Substitutions in a minibinder against an archaeal cytidyltransferase-like protein

The target is a cytidyltransferase-like domain-containing protein from Archaea.

Target sequence: MEKIVVLGRFQPFHKGHEHLVKSAASLGKVTIAIGSSEAEQDPDNPWSREERTAMVRAWANSEGIEIEVVCIPDINDPPNWVKHATDYHGDGALATSDEITAQLYRQAGWKVHEIPMSLRENLQGWRVRQTMKMISMIQEEDVLRNVLQESLPDEIINWFFADNERIRRLAFLGPNVETPG

Starting minibinder sequence: GISEAENPQMIRDLRSFLDSFPDLSPDELSEKLDDFIAKYAGFFAMTDEERERYIQSIARQVQRGE

Co-folded model of the target and the binder:
């Protein structure tokens, strides 16, 4: 089977990613490539590469989808991104819904499967994180699940509920702005 | 306590509030969030100190976003 690479940060893994990975699984053997793997716990990167790997594996297992997971550290060298990434995910084809990523991989000679997204599945990670921060101090799990089900697969919600610190950390993540002198 | 009858109204209000975020200044967001937490206080688990830090953290993130 052809290796199909799906690239993302997965901060968190949301329904847009679910659609993309399911589509990729219909094409071949899926390798999930987690970008910005070394980003530390900050407002744009709340979850570690270990946490992101764990949530993606929990979801894939619940779906019965076999996946490989690799982590790709950032580089400060955009023209060489695909060459850099290939050292981690290997050769194959790319499945993506992002036109910029599609263009980069095609320019590097890769086969690219562009996956169309519905309005609901065309999620942005920052909007999901903003919603999660806004609900991070709510204690009622029924409320949390109802809100999160708009954006997150059930198994990802279960992963977050297994340790509520995973959500509550968002309440205060951000630069600590000292009083100016 | 919280009755299950309050959950649908709170969720509707929360979703409406989230949709308004791009249109709010940090000061407007802080005031509306404070009012929302007060209206639905039983849904939240935080101290008074945490509440103030939480509101400021959200307002700062919106100000710095895009």
């Amino acid at each position: 089977m052809e290796k199909i690479v799906v690239l993302g940060r997965f901060q968190p893994f949301h329904k847009g990613h679910e659609h993309l990975v399911k589509s990729a699984a219909s094409l071949g053997k899926v390798t999930i490539a987690i970008g910005s793997s070394e980003a530390e716990q900050d407002p744009d990167n709340p979850w570690s590469r270990e946490e992101r790997t764990a949530m993606v594996r929990a979801w894939a297992n619940s779906e019965g989808i076999e996946i490989e997971v690799v982590c790709i550290p950032d580089i400060n060298d955009p023209p060489n991104w695909v060459k850099h990434a290939t050292d981690y995910h290997g050769d194959g084809a790319l499945a993506t819904s992002d036109e910029i990523t599609a263009q980069l991989y095609r320019q590097a000679g890769w086969k690219v499967h562009e996956i169309p997204m519905s309005l609901r599945e065309n999620l942005q990670g920052w909007r999901v994180r903003q919603t999660m921060k806004m609900i991070s101090m709510i204690q009622e799990e029924d409320v949390l699940r109802n809100v999160l089900q708009e954006s997150l697969p059930d198994e990802i919600i279960n992963w977050f509920f297994a340790d509520n610190e995973r959500i509550r950390r968002l309440a205060f993540l951000g630069p600590n702005v000292e009083t100016p002198g | 306590g919280i009755s299950e009858a309050e959950n649908p109204q709170m969720i509707r209000d929360l979703r409406s509030f989230l949709d308004s975020f791009p249109d709010l200044s940090p000061d407007e967001l802080s005031e509306k969030l404070d009012d929302f937490i007060a209206k639905y206080a039983g849904f939240f688990a935080m101290t008074d100190e945490e509440r103030e830090r939480y509101i400021q953290s959200i307002a700062r993130q919106v100000q710095r976003g895009e």

All the structures and outcomes described here are computational predictions, and none is an experimental measurement.

1. The variant F44A+A45K has far lower predicted affinity than the starting design, our initial baseline. In the binder's loop between helices 2 and 3, Phe44 lies against target Met137 and Ile138, while the Ala45 backbone hydrogen-bonds to target Met137 and Arg168. The variant cannot be placed reliably on the target. Removing the ring from that hydrophobic patch is a plausible cause, although this trial cannot separate the two substitutions.

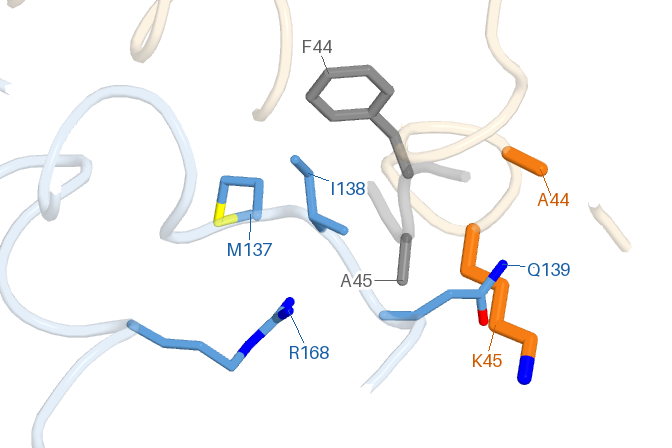
F44A+A45K overlaid on the earlier pose near target Met137, Ile138, Gln139 and Arg168, with old side chains gray, new ones orange and target residues blue. In every panel, a dashed line is a polar contact in that particular model; the discussion ignores those that don't recur across predictions.

2. With L14F+S57D, the modelled association with the target deteriorates sharply. In the baseline, Leu14 on binder helix 1 touches target Ile135, and Ser57 on helix 3 hydrogen-bonds to target Lys133 and the backbone of target Ala171. No dependable pose emerges for the variant. The phenyl ring may be too bulky, or aspartate may fail to replace the serine hydroxyl as a hydrogen-bond donor. Neither substitution is kept.

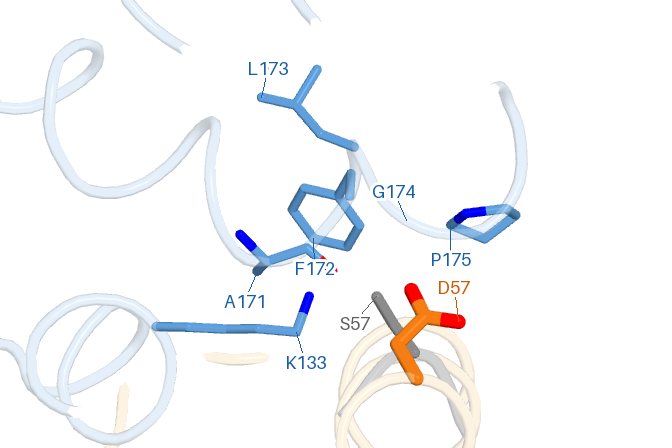
S57D beside target Lys133 and the stretch from Ala171 to Pro175.

3. Relative to the baseline, I2H is predicted to bind better. This position in the binder's N-terminal loop rests against target Glu140 both before and after, and far along the chain binder Arg64 gains a contact with target Pro175. A polar imidazole may suit an acidic neighbour better than isoleucine does, but no new hydrogen bond appears, so the contacts leave the gain largely unexplained. I2H enters the baseline.

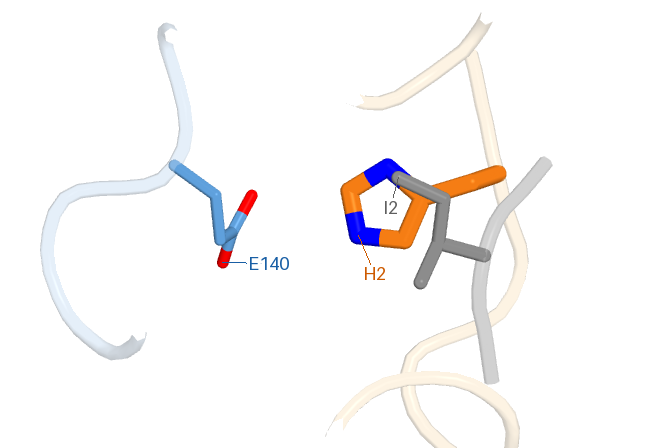
I2H next to target Glu140.

4. If F17L+L18M is engineered into the binder, the target is expected to find it a tighter partner. Both original helix 1 residues touch target Met134. Binder Leu17 now only grazes it, whereas Met18 reaches across target Gln130, Thr131 and Met134. Their surroundings shift too: binder Leu14 moves from target Ile135 to Met134, binder Leu33 regains its contact with that methionine, and binder Ile11 trades target Val143 for Val147. Binder Arg15 loses its hydrogen bond to the backbone of target Asn146. The long, flexible Met18 probably follows the target helix well, but the credit belongs to the pair, and both are carried forward.

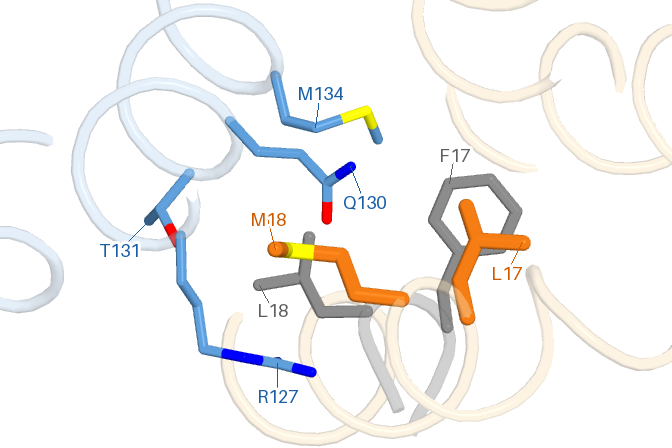
F17L+L18M near target Arg127, Gln130, Thr131 and Met134, with the old binder overlaid on the new pose.

5. The predicted outcome of Q61Y is no real change in binding. Gln61 on binder helix 3 leans on target Lys133, and tyrosine keeps that contact while extending to target Pro43 and Gln130. Covering more surface here brings no evident benefit, so glutamine stays.

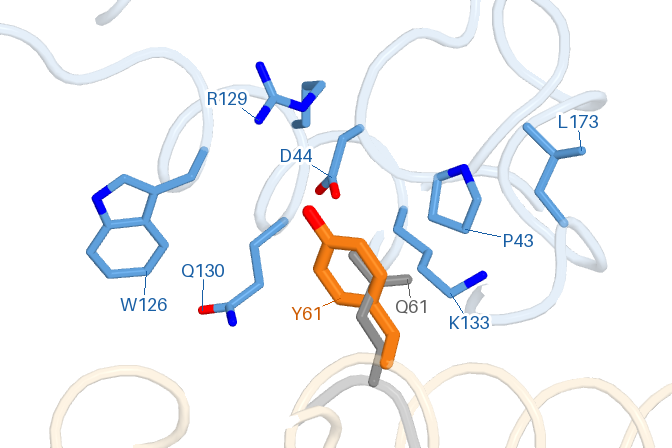
Q61Y among target residues including Pro43, Trp126, Gln130 and Lys133.

6. R64S keeps computed affinity at the baseline level. On binder helix 3, the short serine scarcely reaches target Pro175, against which the arginine rests. However, binder Arg60 takes up that contact, binder Ser57 hydrogen-bonds to the backbone of target Leu173, and binder Gln61 meets target Pro43. These neighbours may make up for the loss. The substitution is not retained.

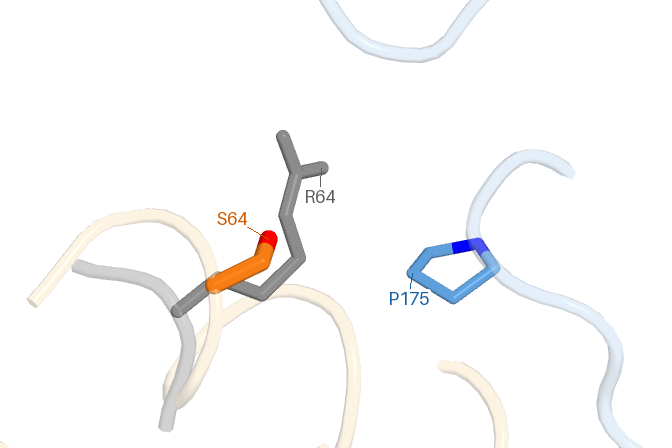
R64S beside target Pro175.

7. The variant A45P+M46L has a predicted affinity similar to the baseline's. In the binder loop, Leu46 sits on target Met137 as methionine does, and Pro45 still touches target Gln139. Proline has no amide hydrogen, and the backbone bond to target Met137 disappears, as does the one between binder Phe43 and target Gln139. Binder Phe21 and Glu50 also let go of target Met134 and Phe172, respectively. A new hydrogen bond from binder Tyr54 to the backbone of target Ser136 may partly compensate. The baseline is unchanged.

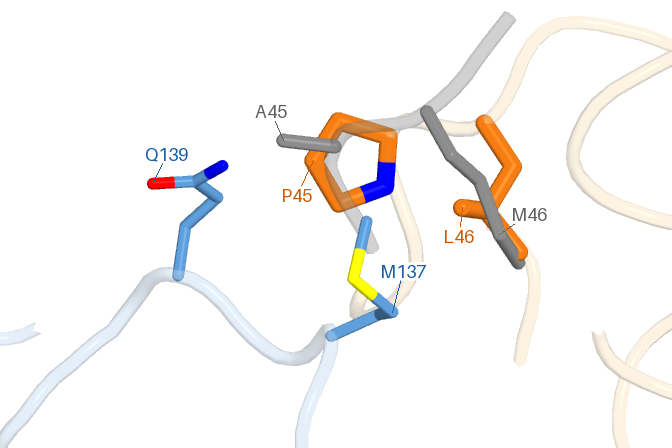
A45P+M46L with target Met137 and Gln139.

8. With F21M+R64V, the modelled association seems to weaken. Phe21 on binder helix 1 spans target Gln130 and Met134, but methionine retains only the latter contact. Binder Val64 has no lasting hold on the target, so its position's contact with Pro175 goes. Binder Phe36 and Phe43 also disengage from target Met134 and Ile138, respectively. The tolerance of serine at binder position 64 points suspicion at F21M, and the pair is dropped.

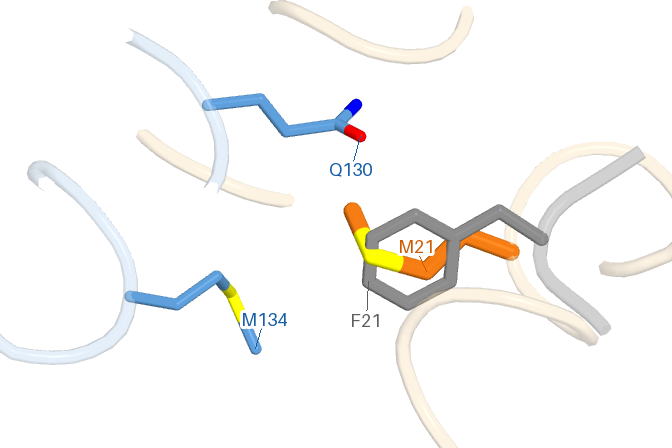
F21M, from the F21M+R64V variant, with target Gln130 and Met134.

9. Relative to the baseline, F21M alone is predicted to bind worse. Again the contact with target Gln130 is lost, and binder Phe36 leaves target Met134. Binder Leu17 closes in on that methionine and the backbone of binder Gly42 bonds to target Gln139, but binder Glu4 comes near the similarly charged target Asp142. This trial shows that F21M suffices for a loss, probably because the broad, rigid ring supports the surrounding packing better than a flexible chain. The binder keeps Phe21.

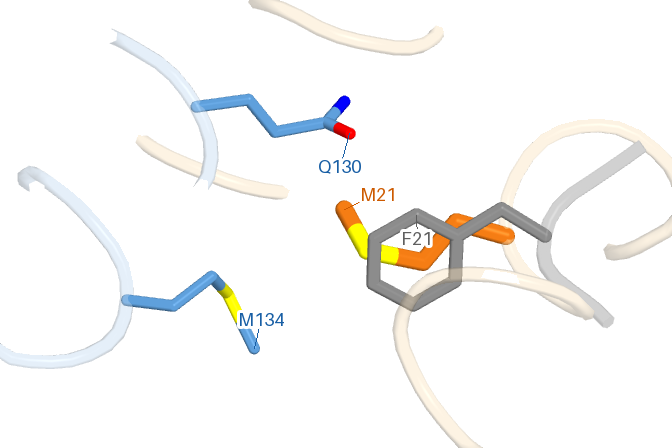
F21M alone, with target Gln130 and Met134.

10. If R15K is introduced, the target is expected to find the binder an essentially unchanged partner. Lysine preserves the salt bridge from binder helix 1 to target Glu150, and elsewhere binder Gln61 picks up target Pro43. Either positive side chain appears to serve, and arginine remains.

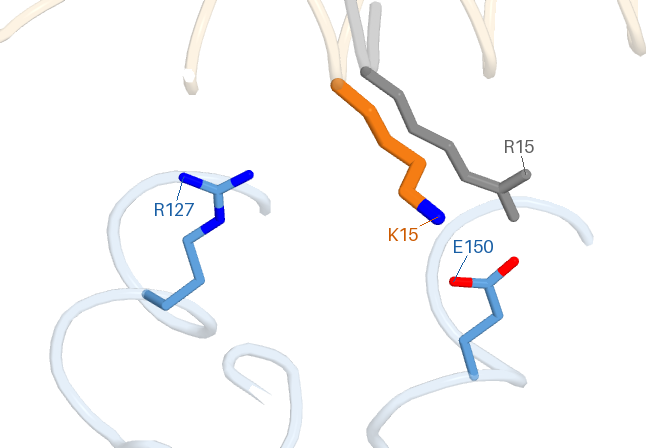
R15K with target Arg127 and Glu150.

11. The outcome of F44N+I58R is a large predicted loss of binding. Binder Phe44 covers target Met137 and Ile138, while Ile58 on binder helix 3 fits against target Lys133 and Met134. The variant has no trustworthy placement, so its contacts cannot be read. Asparagine would remove hydrophobic surface, and arginine would bring a positive charge close to the target lysine. Either could be responsible, and both are discarded.

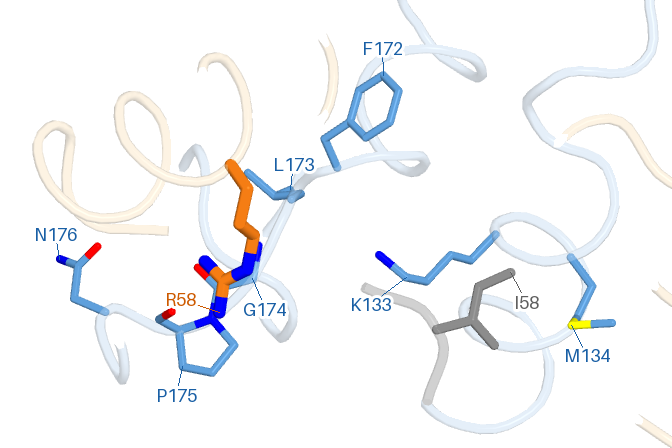
I58R overlaid on the earlier pose, near target Lys133, Met134 and the stretch from Phe172 to Asn176.

12. G65H leaves computed affinity about at baseline. Gly65 in the binder's C-terminal tail makes no persistent target contact, whereas histidine reaches target Trp126. A contact made by a presumably mobile tail may be worth little, and the substitution is not adopted.

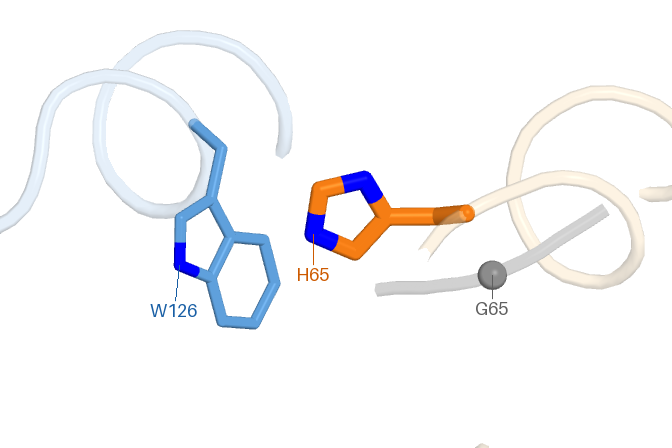
G65H beside target Trp126.

13. The variant E66R shows much the same predicted affinity as the baseline. The binder's terminal glutamate lies against target Trp126, and arginine instead forms a salt bridge with target Asp44. Exposed ion pairs often gain little because both charges are already well hydrated, which may be the case here. The binder keeps Glu66.

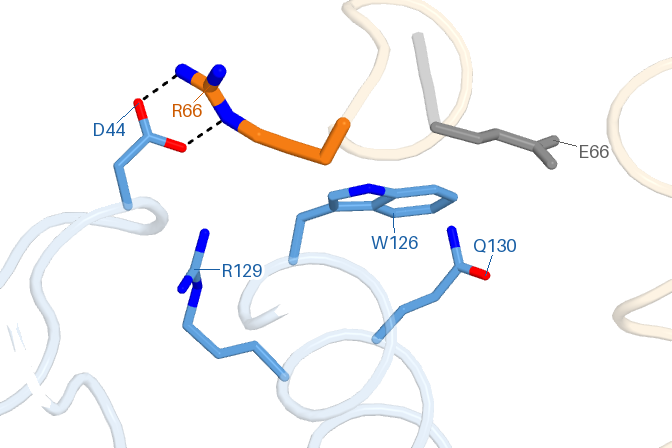
E66R with target Asp44, Trp126, Arg129 and Gln130.

14. With A45R, the modelled association seems to hold. Like alanine at this binder loop position, arginine makes a backbone hydrogen bond with target Met137 and touches target Gln139. It is not carried forward, but tolerance of a long, positive side chain suggests that F44A, more than A45K, caused the loss in trial 1.

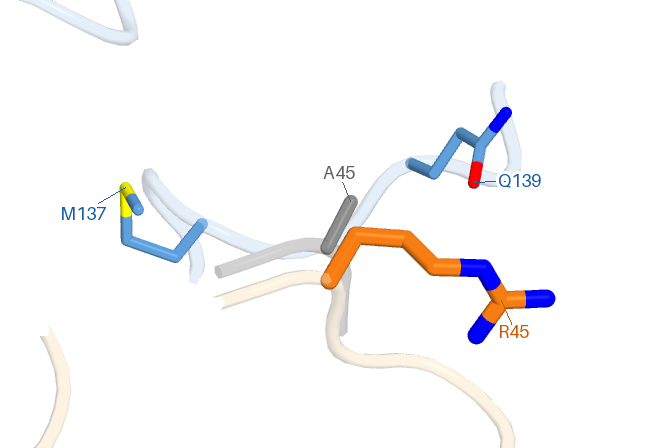
A45R with target Met137 and Gln139.

15. Relative to the baseline, F43Y+A45P is predicted to bind about the same. Tyr43, at the end of binder helix 2, maintains the ring's packing against target Ile138 and Val143. As in the earlier proline variant, the backbone bonds to target Met137 and Gln139 vanish, and binder Phe21 and Glu50 part from target Met134 and Phe172. Binder Ser57 gains a bond to the backbone of target Leu173. The backbone pairing thus looks dispensable while the nearby hydrophobic packing survives. Neither substitution is kept.

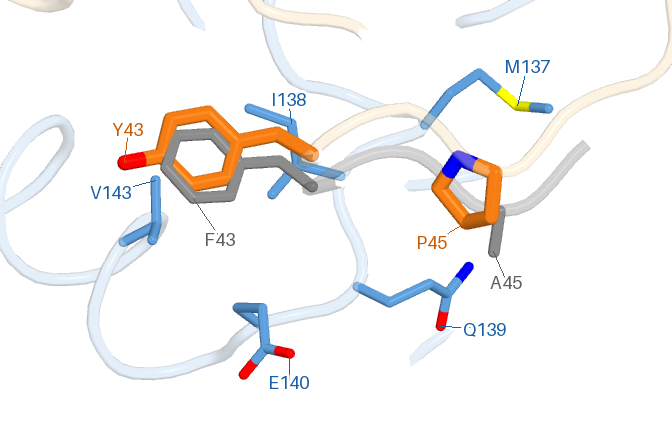
F43Y+A45P with target Met137, Ile138, Gln139, Glu140 and Val143.

16. Against the baseline, M18Y greatly lowers predicted affinity. On binder helix 1, tyrosine still touches target Gln130 and Met134 and adds a hydrogen bond to the backbone of target Arg127, but it loses target Thr131. Binder Leu33 and Phe36 come away from target Met134, and binder Phe43 from target Ile138. New contacts, such as binder Leu17 with target Met134 and binder Ile11 with target Val143, do not rescue it. The stiff ring probably disturbs packing in a space that accepts leucine or methionine, and Met18 stays in the binder.

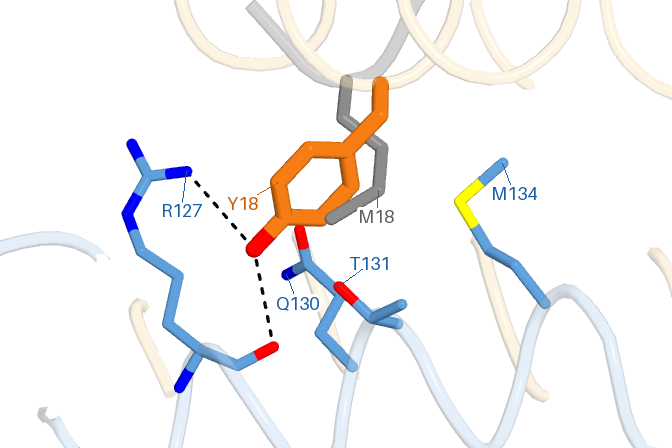
M18Y with target Arg127, Gln130, Thr131 and Met134.

The best design overall carries I2H+F17L+L18M. Its interface is modelled with confidence, and it is predicted to bind far better than the starting design.

Final sequence: GHSEAENPQMIRDLRSLMDSFPDLSPDELSEKLDDFIAKYAGFFAMTDEERERYIQSIARQVQRGE

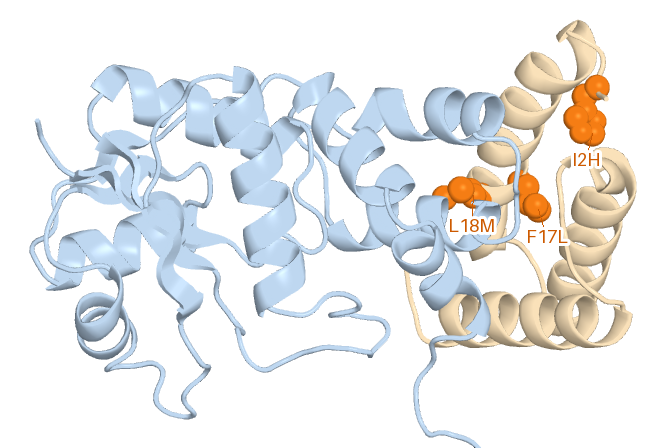
The whole final complex, with the target pale blue, the binder pale orange and the side chains of I2H+F17L+L18M as orange spheres.

The predictions favor a binder that wraps hydrophobic side chains around target Met134, Met137 and Ile138. Binder Leu14, Met18, Phe21, Leu33, Phe36 and Ile58 surround the first of these, while binder Phe43, Phe44, Met46 and Tyr54 cover the other two. Within the binder, the preferences are a flexible methionine at 18 paired with leucine at 17, phenylalanine over methionine at 21, and histidine over isoleucine at 2. A large hydrophobic residue at 44 also looks important, although it is only ever replaced alongside another substitution, and either phenylalanine or tyrosine appears acceptable at 43.

Around that core, the favored design keeps a positive residue at binder position 15 facing target Glu150, along with hydrogen bonds from binder Tyr54 and Ser57 to the target surface around Lys133 and Ala171. The predictions argue against tyrosine at binder position 18 and against the pairs L14F+S57D, F44A+A45K and F44N+I58R. They are largely indifferent to arginine or proline at binder position 45 and to the extra contacts gained at 61, 65 and 66, so preserving the central packing appears to matter more than enlarging the rim.